# Side-chain variants of a minibinder against FliS

The binder covers a broad, mostly helical surface of the flagellar secretion chaperone FliS from Paenibacillaceae. Hydrophobic patches edged with charged residues run from the target's N-terminal helices, past a central loop, to its C-terminal helix. The binder has 66 residues in four helices.

Target sequence: MNQQAQDTYLRMQINTAAAWELTALLYNGCIKFMKQALVAIENKNFEMKNYNIKRATDIINELSFTLDRNYEISNDLSSLYEYILTTLFEANIKNNSNKLNECIELITDLRDTWTKSMKQYHATAKVQS

Starting design: DNLFDGVFSPEGDDLAKELLKQHRKFIKETKKLGSKEEKDEIIKEIKEEYGGDPKLFLEKSMPLIQ

Predicted complex (target, then binder):
């Protein structure tokens, strides 16, 4: 399958995904980019490290930007995203694998919380409707 | 798996941008639906029941705020 045909097929899949699946994909993509940055640090491939940390950063900024900020709990989550962004920046500048692993753990915890929340939310909504 | 691998690869940078656009579109459409008053009341009830446990409060609130 050529690149253009594969690209068209994948765009159709993106356009048909449910909203909660898109959020789950963003969390998983962020984790993938951070893990690839970790490998890039180990290989001293600083160009790929920078690329992967930027891609992870873009995802975290999207997640933070789309929060409903009317609630105090949303501000707590926003503060956690800001901590992760600051920690990613420090990890990038200092090539600090331990700080990068901390970010991976934090985003993984958020992804697991999201997945658990959405399974419970959808199961309850279907039963009561 | 093919979607995940295709979007989050170096060759999939344009697809990742499309994913971000679609995510924002769904969030915007979701905010237009549902009563803000109903959402406010649900989150207040969650806080009353789970507010003493920050992680569980987040878990119960996350579908309404993320």
């Amino acid at each position: 399958m050529n690149q253009q045909a594969q690209d068209t097929y994948l765009r159709m899949q993106i356009n048909t995904a449910a909203a909660w699946e898109l959020t789950a994909l963003l969390y998983n993509g962020c984790i993938k980019f951070m893990k690839q940055a970790l490998v890039a640090i180990e290989n001293k491939n600083f160009e790929m490290k920078n690329y992967n940390i930027k891609r992870a950063t873009d995802i975290i900024n999207e997640l933070s930007f789309t929060l409903d900020r009317n609630y105090e709990i949303s501000n707590d989550l926003s503060s956690l995203y800001e901590y992760i962004l600051t920690t990613l920046f420090e990890a990038n500048i200092k090539n600090n694998s331990n700080k990068l692993n901390e970010c991976i753990e934090l985003i993984t915890d958020l992804r697991d919380t999201w997945t658990k929340s959405m399974k419970q939310y959808h199961a309850t909504a279907k039963v009561q409707s | 798996d093919n979607l995940f691998d295709g979007v989050f690869s170096p060759e999939g940078d344009d697809l990742a941008k499309e994913l971000l656009k679609q995510h924002r579109k769904f969030i915007k459409e979701t905010k237009k639906l549902g009563s803000k008053e109903e959402k406010d009341e649900i989150i207040k009830e969650i806080k009353e029941e789970y507010g003493g446990d920050p992680k569980l409060f987040l878990e119960k609130s996350m579908p309404l705020i993320q």

All structures are predictions, and the effect of each edit is inferred from the computed interface rather than measured. Each trial edits the baseline, meaning the best design so far. Target residues are marked "target" or "FliS", and all others belong to the binder.

## Trial 1: Lys36Arg/Leu58Tyr

Lys36 in helix 3 grazes target Asn70 and Tyr71, while Leu58 in helix 4 rests on target Ile73. With both replaced, predicted affinity decreases sharply. No reliable pose emerges. A tyrosine hydroxyl may suit the hydrophobic surface poorly, but either edit could be responsible.

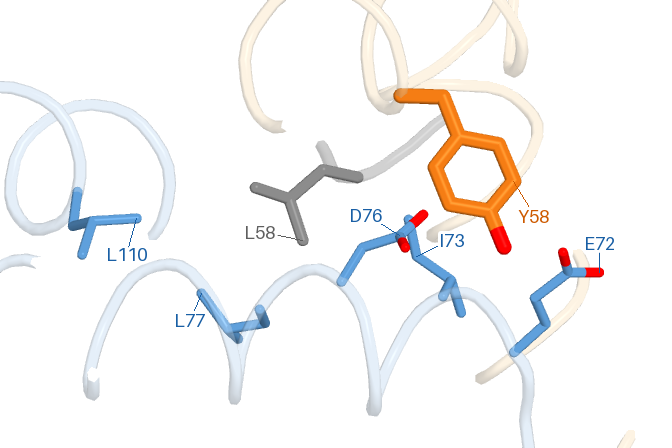
Leu58Tyr overlaid on the baseline pose near target Ile73, Leu77 and Leu110, with the old side chain gray, the new one orange and target residues blue. Only one of the repeated predictions is pictured each time, with dashes for its possible hydrogen bonds; a bond that most other predictions lack is treated as absent in the text.

## Trial 2: Asp14Ser/Leu64Ala

Asp14 in helix 2 and Leu64 in helix 4 only brush target Arg11 and Asp68, respectively. The modelled interaction gets much weaker, and the binder's placement becomes uncertain. Such marginal contacts do not explain the loss.

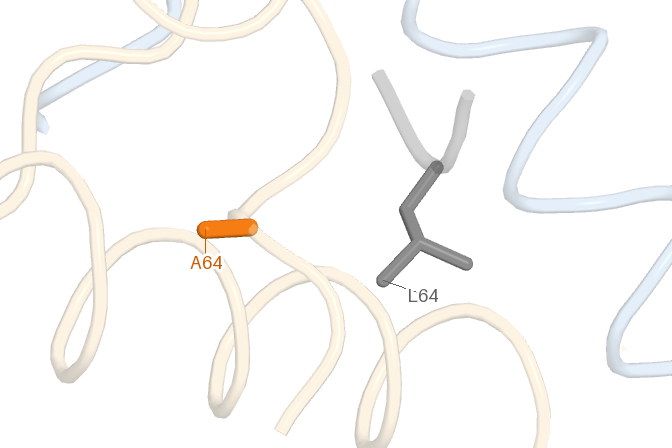
Leu64Ala overlaid on the baseline pose, with no target residue close enough to draw.

## Trial 3: Phe4Arg/Lys36Tyr

Phe4 in helix 1 lies against target Leu25, Asn28, Gly29 and Lys32, and Lys36 skirts the target's central loop. Predicted affinity decreases steeply, leaving no dependable pose. Arginine may be a poor substitute for a ring lying over a glycine, though its effect is not isolated.

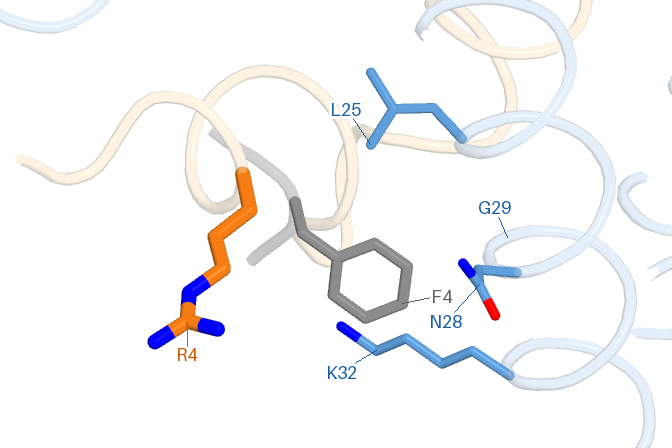
Phe4Arg overlaid on the baseline pose beside target Leu25, Asn28, Gly29 and Lys32.

## Trial 4: Asp5Leu

Asp5 in helix 1 makes glancing contact with target Lys32. Leucine makes the modelled interaction weaker. The pose is uncertain, but losing a negative charge near that lysine is a plausible cause.

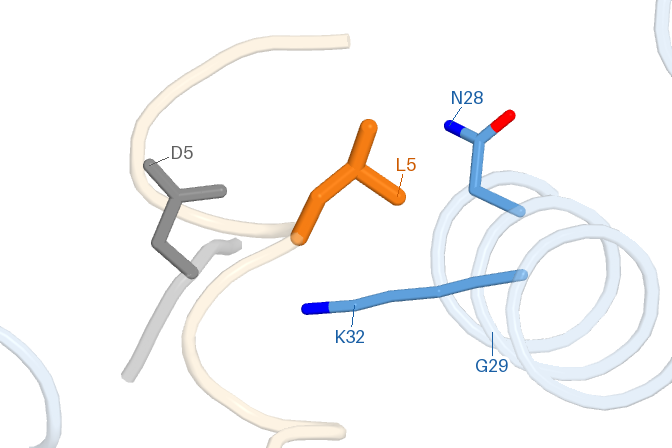
Asp5Leu near target Asn28, Gly29 and Lys32.

## Trial 5: Phe4Tyr/Asp40Leu

Phe4 covers the patch around target Gly29, and Asp40 in helix 3 hydrogen-bonds to target Tyr71. The pair of edits brings a large decrease in predicted affinity. With no trustworthy pose, both the added hydroxyl and leucine's inability to form that hydrogen bond remain possible causes.

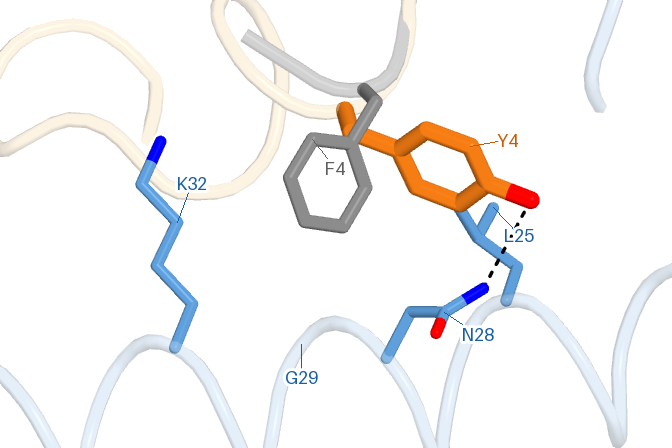
Phe4Tyr beside target Leu25, Asn28, Gly29 and Lys32.

## Trial 6: Pro10Tyr/Arg24Tyr

Pro10, in a loop, just reaches target Tyr51. Arg24 in helix 2 forms a salt bridge with target Glu62 and leans on target Phe65. The modelled interaction gets far weaker, with no settled pose. Tyrosine cannot supply the salt bridge, although losing the loop's rigid proline may also matter.

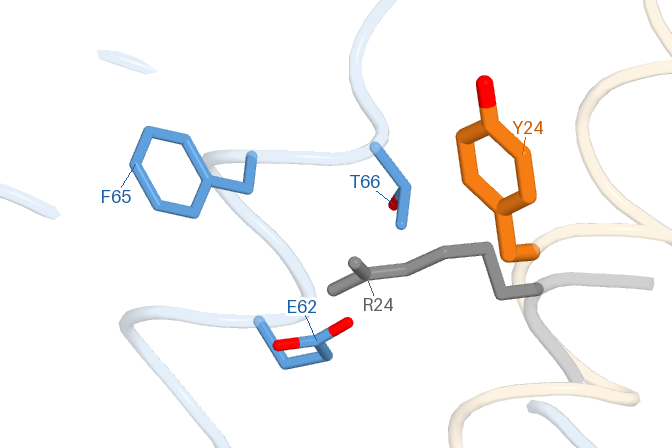
Arg24Tyr with target Glu62, Phe65 and Thr66.

## Trial 7: Asp40Glu

This edit lengthens the acidic side chain that touches and hydrogen-bonds to target Tyr71. Predicted affinity is essentially unchanged, so Asp40 stays. Glu40 keeps the packing without the hydrogen bond, while Asp13 gains a bond to target Tyr51 and Phe8 loses one to target Lys32. The original bond seems dispensable, or its loss is offset.

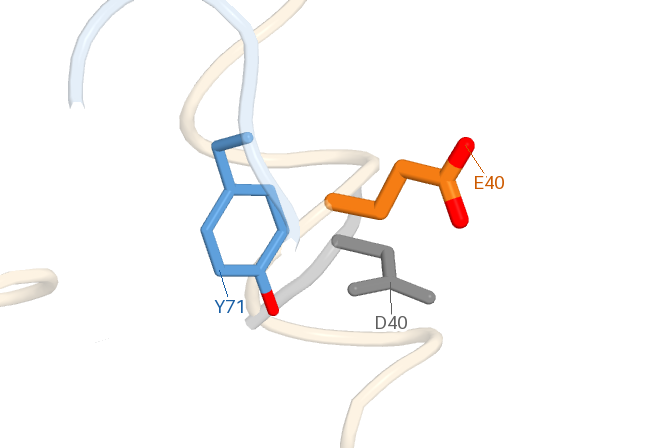
Asp40Glu beside target Tyr71.

## Trial 8: Glu29Lys/Gln66His

Glu29 in helix 2 has no lasting target contact. The terminal Gln66 hydrogen-bonds to target Tyr81 and the backbone of target Leu63, and sits against target Trp114. Predicted affinity decreases greatly, and the complex cannot be placed confidently. Histidine probably cannot reproduce glutamine's bonding geometry, but the charge reversal could contribute.

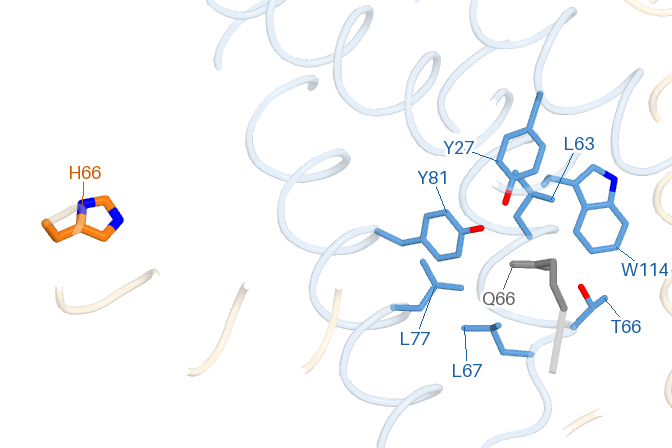
Gln66His overlaid on the baseline pose among target Leu63, Tyr81 and Trp114.

## Trial 9: Lys60Tyr/Ile65Phe

In helix 4, Lys60 hydrogen-bonds to target Gln120. Ile65 nestles against target Ile73 and Ser74, and its backbone bonds to that of target Asp68. The modelled interaction gets weaker. No reliable pose shows why, though a phenyl ring may crowd the backbone pairing.

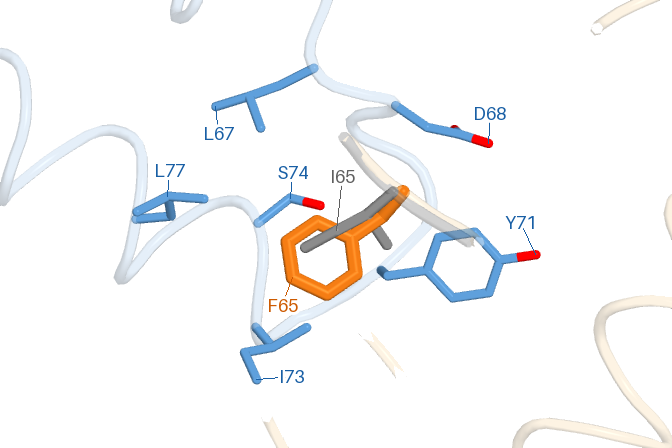
Ile65Phe near target Asp68, Ile73 and Ser74.

## Trial 10: Leu15Val/Gln22Leu

In helix 2, Leu15 contacts FliS Asp7, Leu10, Arg11 and Ile14, while Gln22 meets FliS Ile14 and Leu22. Predicted affinity decreases, and the pose is unresolved. Valine's shorter reach and lower helix propensity could account for this, but the edits are not separated.

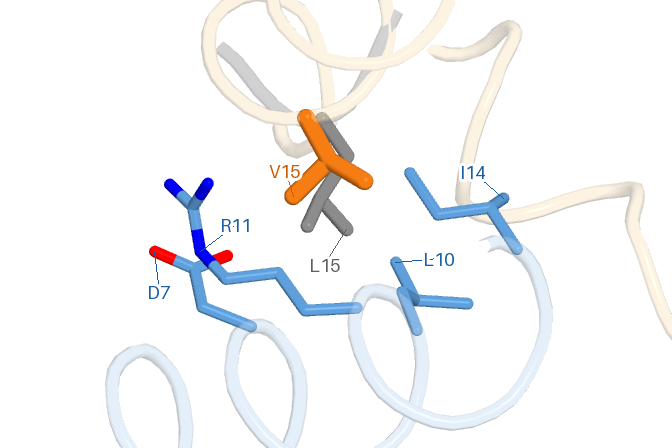
Leu15Val with target Asp7, Leu10, Arg11 and Ile14.

## Trial 11: Phe57Tyr

Phe57 in helix 4 rests against target Ile73. With a hydroxyl added, the modelled interaction gets stronger, and Tyr57 joins the baseline. The ring keeps the same partner, while helix 1 contacts shift and Phe8 gains a backbone hydrogen bond with target Gln36. The local contacts do not explain the gain.

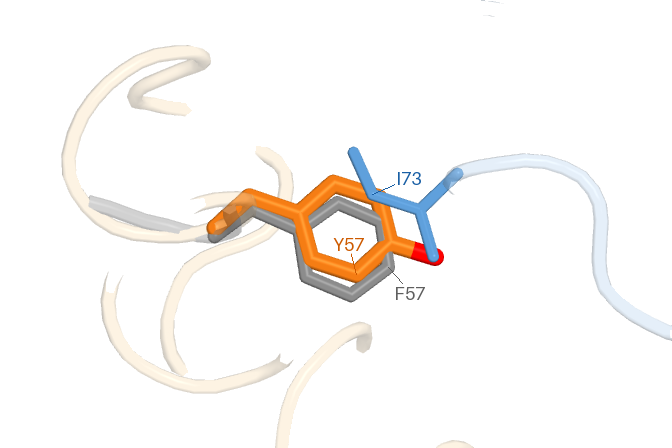
Phe57Tyr beside target Ile73.

## Trial 12: Ile65Phe

Ile65, backbone-bonded to target Asp68 and touching target Ile73 and Ser74, now changes alone. Predicted affinity decreases sharply, and no convincing pose remains. This edit is therefore harmful by itself, presumably because the site fits a compact branched side chain better than a ring.

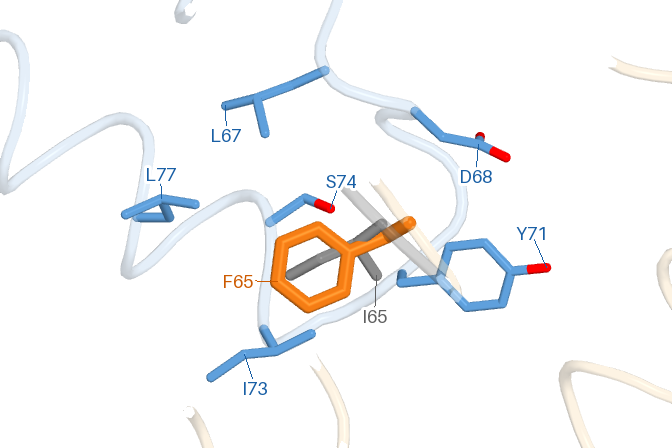
Ile65Phe among target Leu67, Asp68, Tyr71, Ile73, Ser74 and Leu77.

## Trial 13: Gly6Arg/Ala16Phe

Gly6 in helix 1 has no consistent target partner, and Ala16 in helix 2 scarcely reaches target Arg55. Predicted affinity increases greatly, and both edits are carried forward.

Arg6 forms a salt bridge with target Asp7 and lies along target Leu10. Phe16 reaches target Phe33, Arg55, Asp58 and Ile59. The ring probably fills hydrophobic space that alanine leaves empty, while arginine may anchor helix 1 and favors a helix more than glycine does. Their separate shares are unknown.

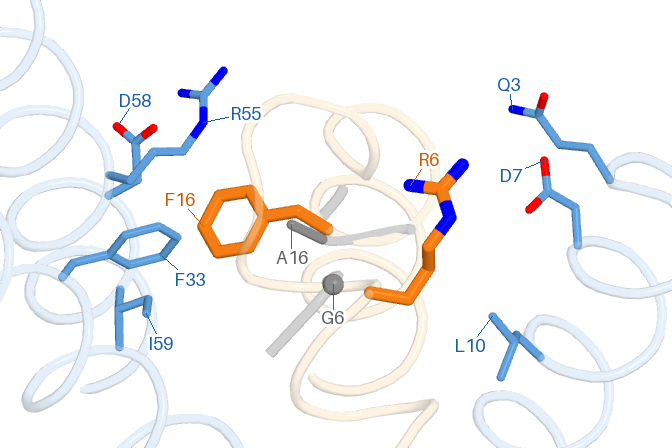
Gly6Arg/Ala16Phe with target Asp7, Leu10, Phe33, Arg55, Asp58 and Ile59.

## Trial 14: Leu58Lys/Lys60Gly

Leu58 touches target Ile73, and Lys60 bonds to target Gln120. After these edits the modelled interaction is much weaker. Lys58 keeps its neighbor and adds a salt bridge to target Asp76, but Gly60 makes no stable contact, and His23 loses its hydrogen bond to target Thr23. A charge beside hydrophobic residues, a helix-loosening glycine, or both may outweigh the new bridge.

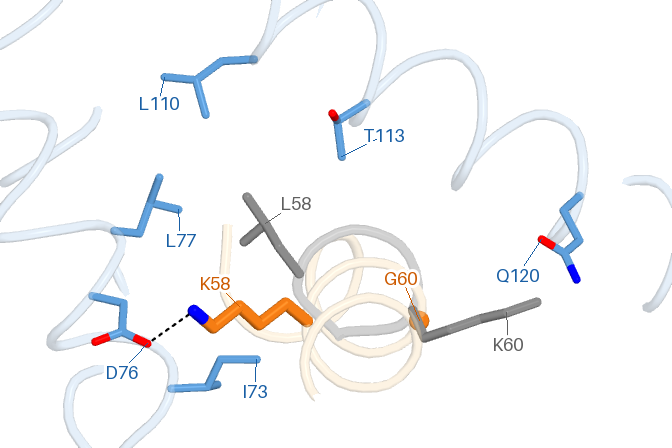
Leu58Lys/Lys60Gly with target Ile73, Asp76, Leu77 and Gln120.

## Trial 15: Lys39Tyr

Lys39 in helix 3 forms a salt bridge with target Asp68 and lies against target Tyr71. Tyrosine decreases predicted affinity. It loses the bridge and only skims the target's ring, which suggests that this position needs a long, positively charged side chain.

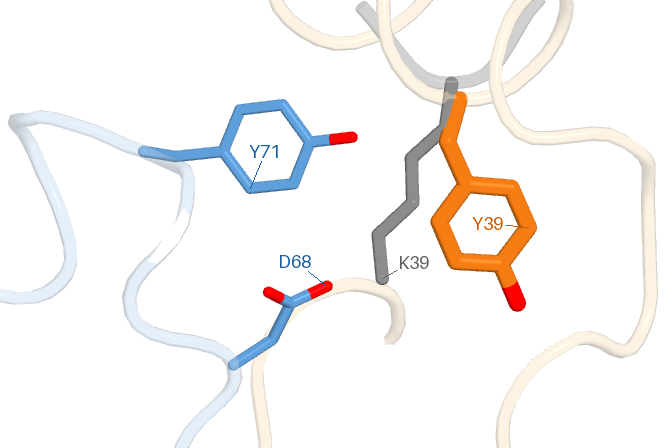
Lys39Tyr near target Asp68 and Tyr71.

## Trial 16: Lys47Asn/Gln66Ile

Lys47 in helix 3 pairs with the charge of target Glu72, and Gln66 hydrogen-bonds to target Leu63 and Tyr81. The modelled interaction gets weaker. Asn47 has no regular partner, and Ile66 retains only the packing against target Trp114. Lost polar contacts at either site could be the cause.

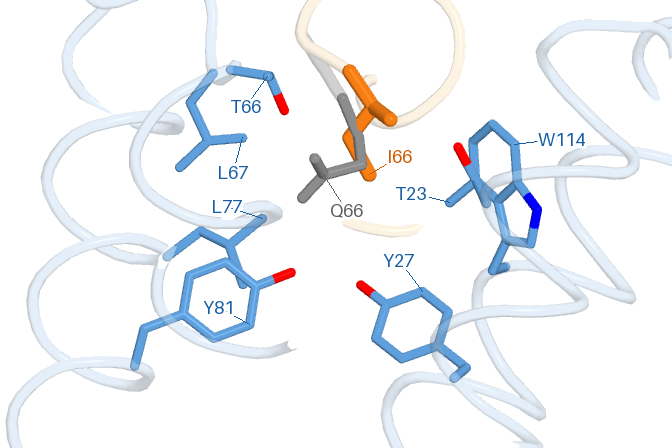
Gln66Ile among target Tyr27, Leu67, Tyr81 and Trp114.

## Trial 17: Phe26Ala/Thr30Lys

In the baseline's helix 2, Phe26 lies on target Ala18 and Ala19, while Thr30 has no persistent contact. Predicted affinity increases, and both edits enter the baseline. Ala26 still meets target Ala19, which Lys30 only brushes, and Leu15 loses contact with target Ile14. These contacts do not explain the gain, though both new residues tend to favor helices and may steady this one.

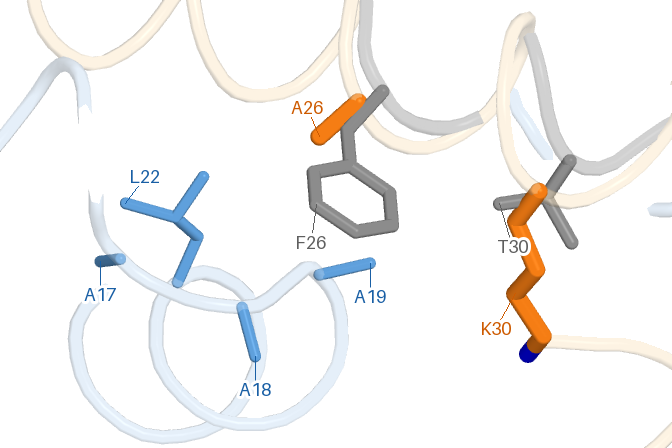
Phe26Ala/Thr30Lys with target Ala17, Ala18, Ala19 and Leu22.

## Trial 18: Leu58Phe/Lys60Tyr

Aromatic residues replace Leu58, next to target Ile73, and Lys60, bonded to target Gln120. The modelled interaction stays about level, and neither edit is kept. Phe58 extends its contacts to target Leu77, Leu110 and Thr113, while Tyr60 touches target Gln120 without bonding to it. Glu59 also loses its bond to that glutamine, so added packing may balance lost hydrogen bonds.

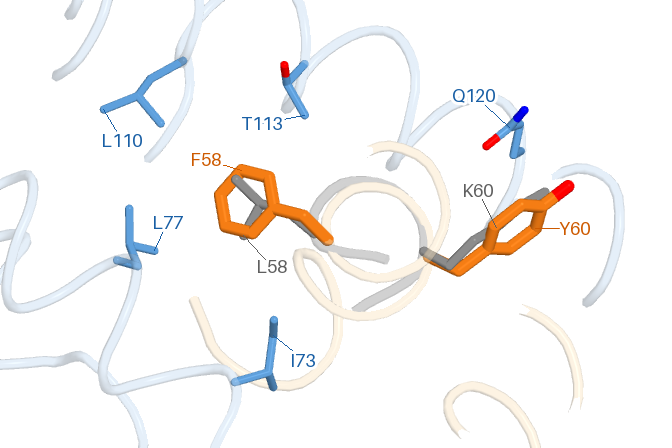
Leu58Phe/Lys60Tyr with target Ile73, Leu77, Leu110, Thr113 and Gln120.

## Trial 19: Leu3Glu/Ile43Val

Leu3 in helix 1 contacts target Leu10 and Ile14, and Ile43 in helix 3 contacts target Tyr71. Predicted affinity hardly changes, and the baseline stands. Val43 keeps its partner, whereas Glu3 hydrogen-bonds to target Tyr9 and Phe4 moves onto target Leu10, Gln13 and Leu25. Helix 1 appears able to settle into another, comparable arrangement.

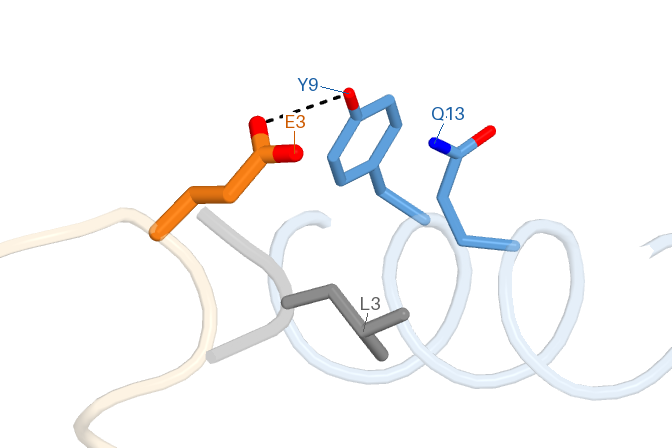
Leu3Glu near target Tyr9 and Gln13, with the old binder overlaid on the new pose.

## The resulting design

The best design comes from trial 17 and carries Gly6Arg/Ala16Phe/Phe26Ala/Thr30Lys/Phe57Tyr. Its predicted affinity is far higher than the starting design's, and its interface is modelled with confidence.

Final sequence: DNLFDRVFSPEGDDLFKELLKQHRKAIKEKKKLGSKEEKDEIIKEIKEEYGGDPKLYLEKSMPLIQ

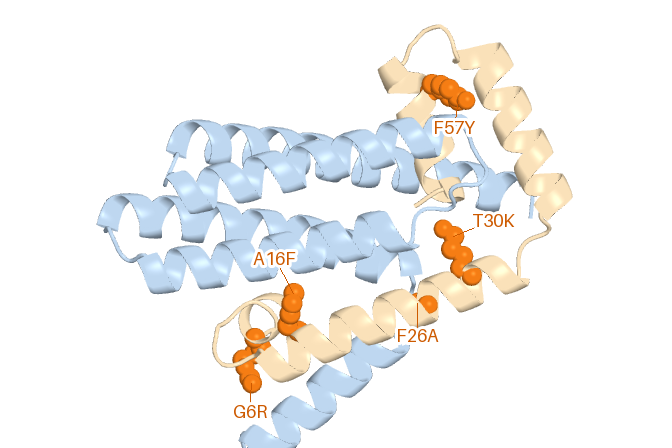
The whole final complex, with FliS pale blue, the binder pale orange and side chains that differ from the start as orange spheres.

## What FliS wants from a binder

The predictions favor hydrophobic cover along the target's helices, supplied by Phe4, Phe8, Leu15 and Leu19, with His23 and Arg24 bonding to target Glu62. The largest gain combines an aromatic residue at position 16, reaching target Phe33 and Ile59, with arginine at 6, opposite target Asp7. Tyr57 and the Ala26/Lys30 pair are also favored, for less evident reasons.

Around the target's central loop, the favored design sets Lys39 and Lys47 against target Asp68 and Glu72, with the clearest evidence for Lys39. It keeps a compact, branched Ile65 and a hydrogen-bonding Gln66, while Met62 and Pro63, never varied, cover the target's C-terminal helix.

The predictions argue against phenylalanine at 65, tyrosine at 39 and leucine at 5, each tested alone. Paired edits suggest, less firmly, keeping positions 4 and 58 nonpolar, retaining Arg24 and Gln66, and avoiding glycine at 60.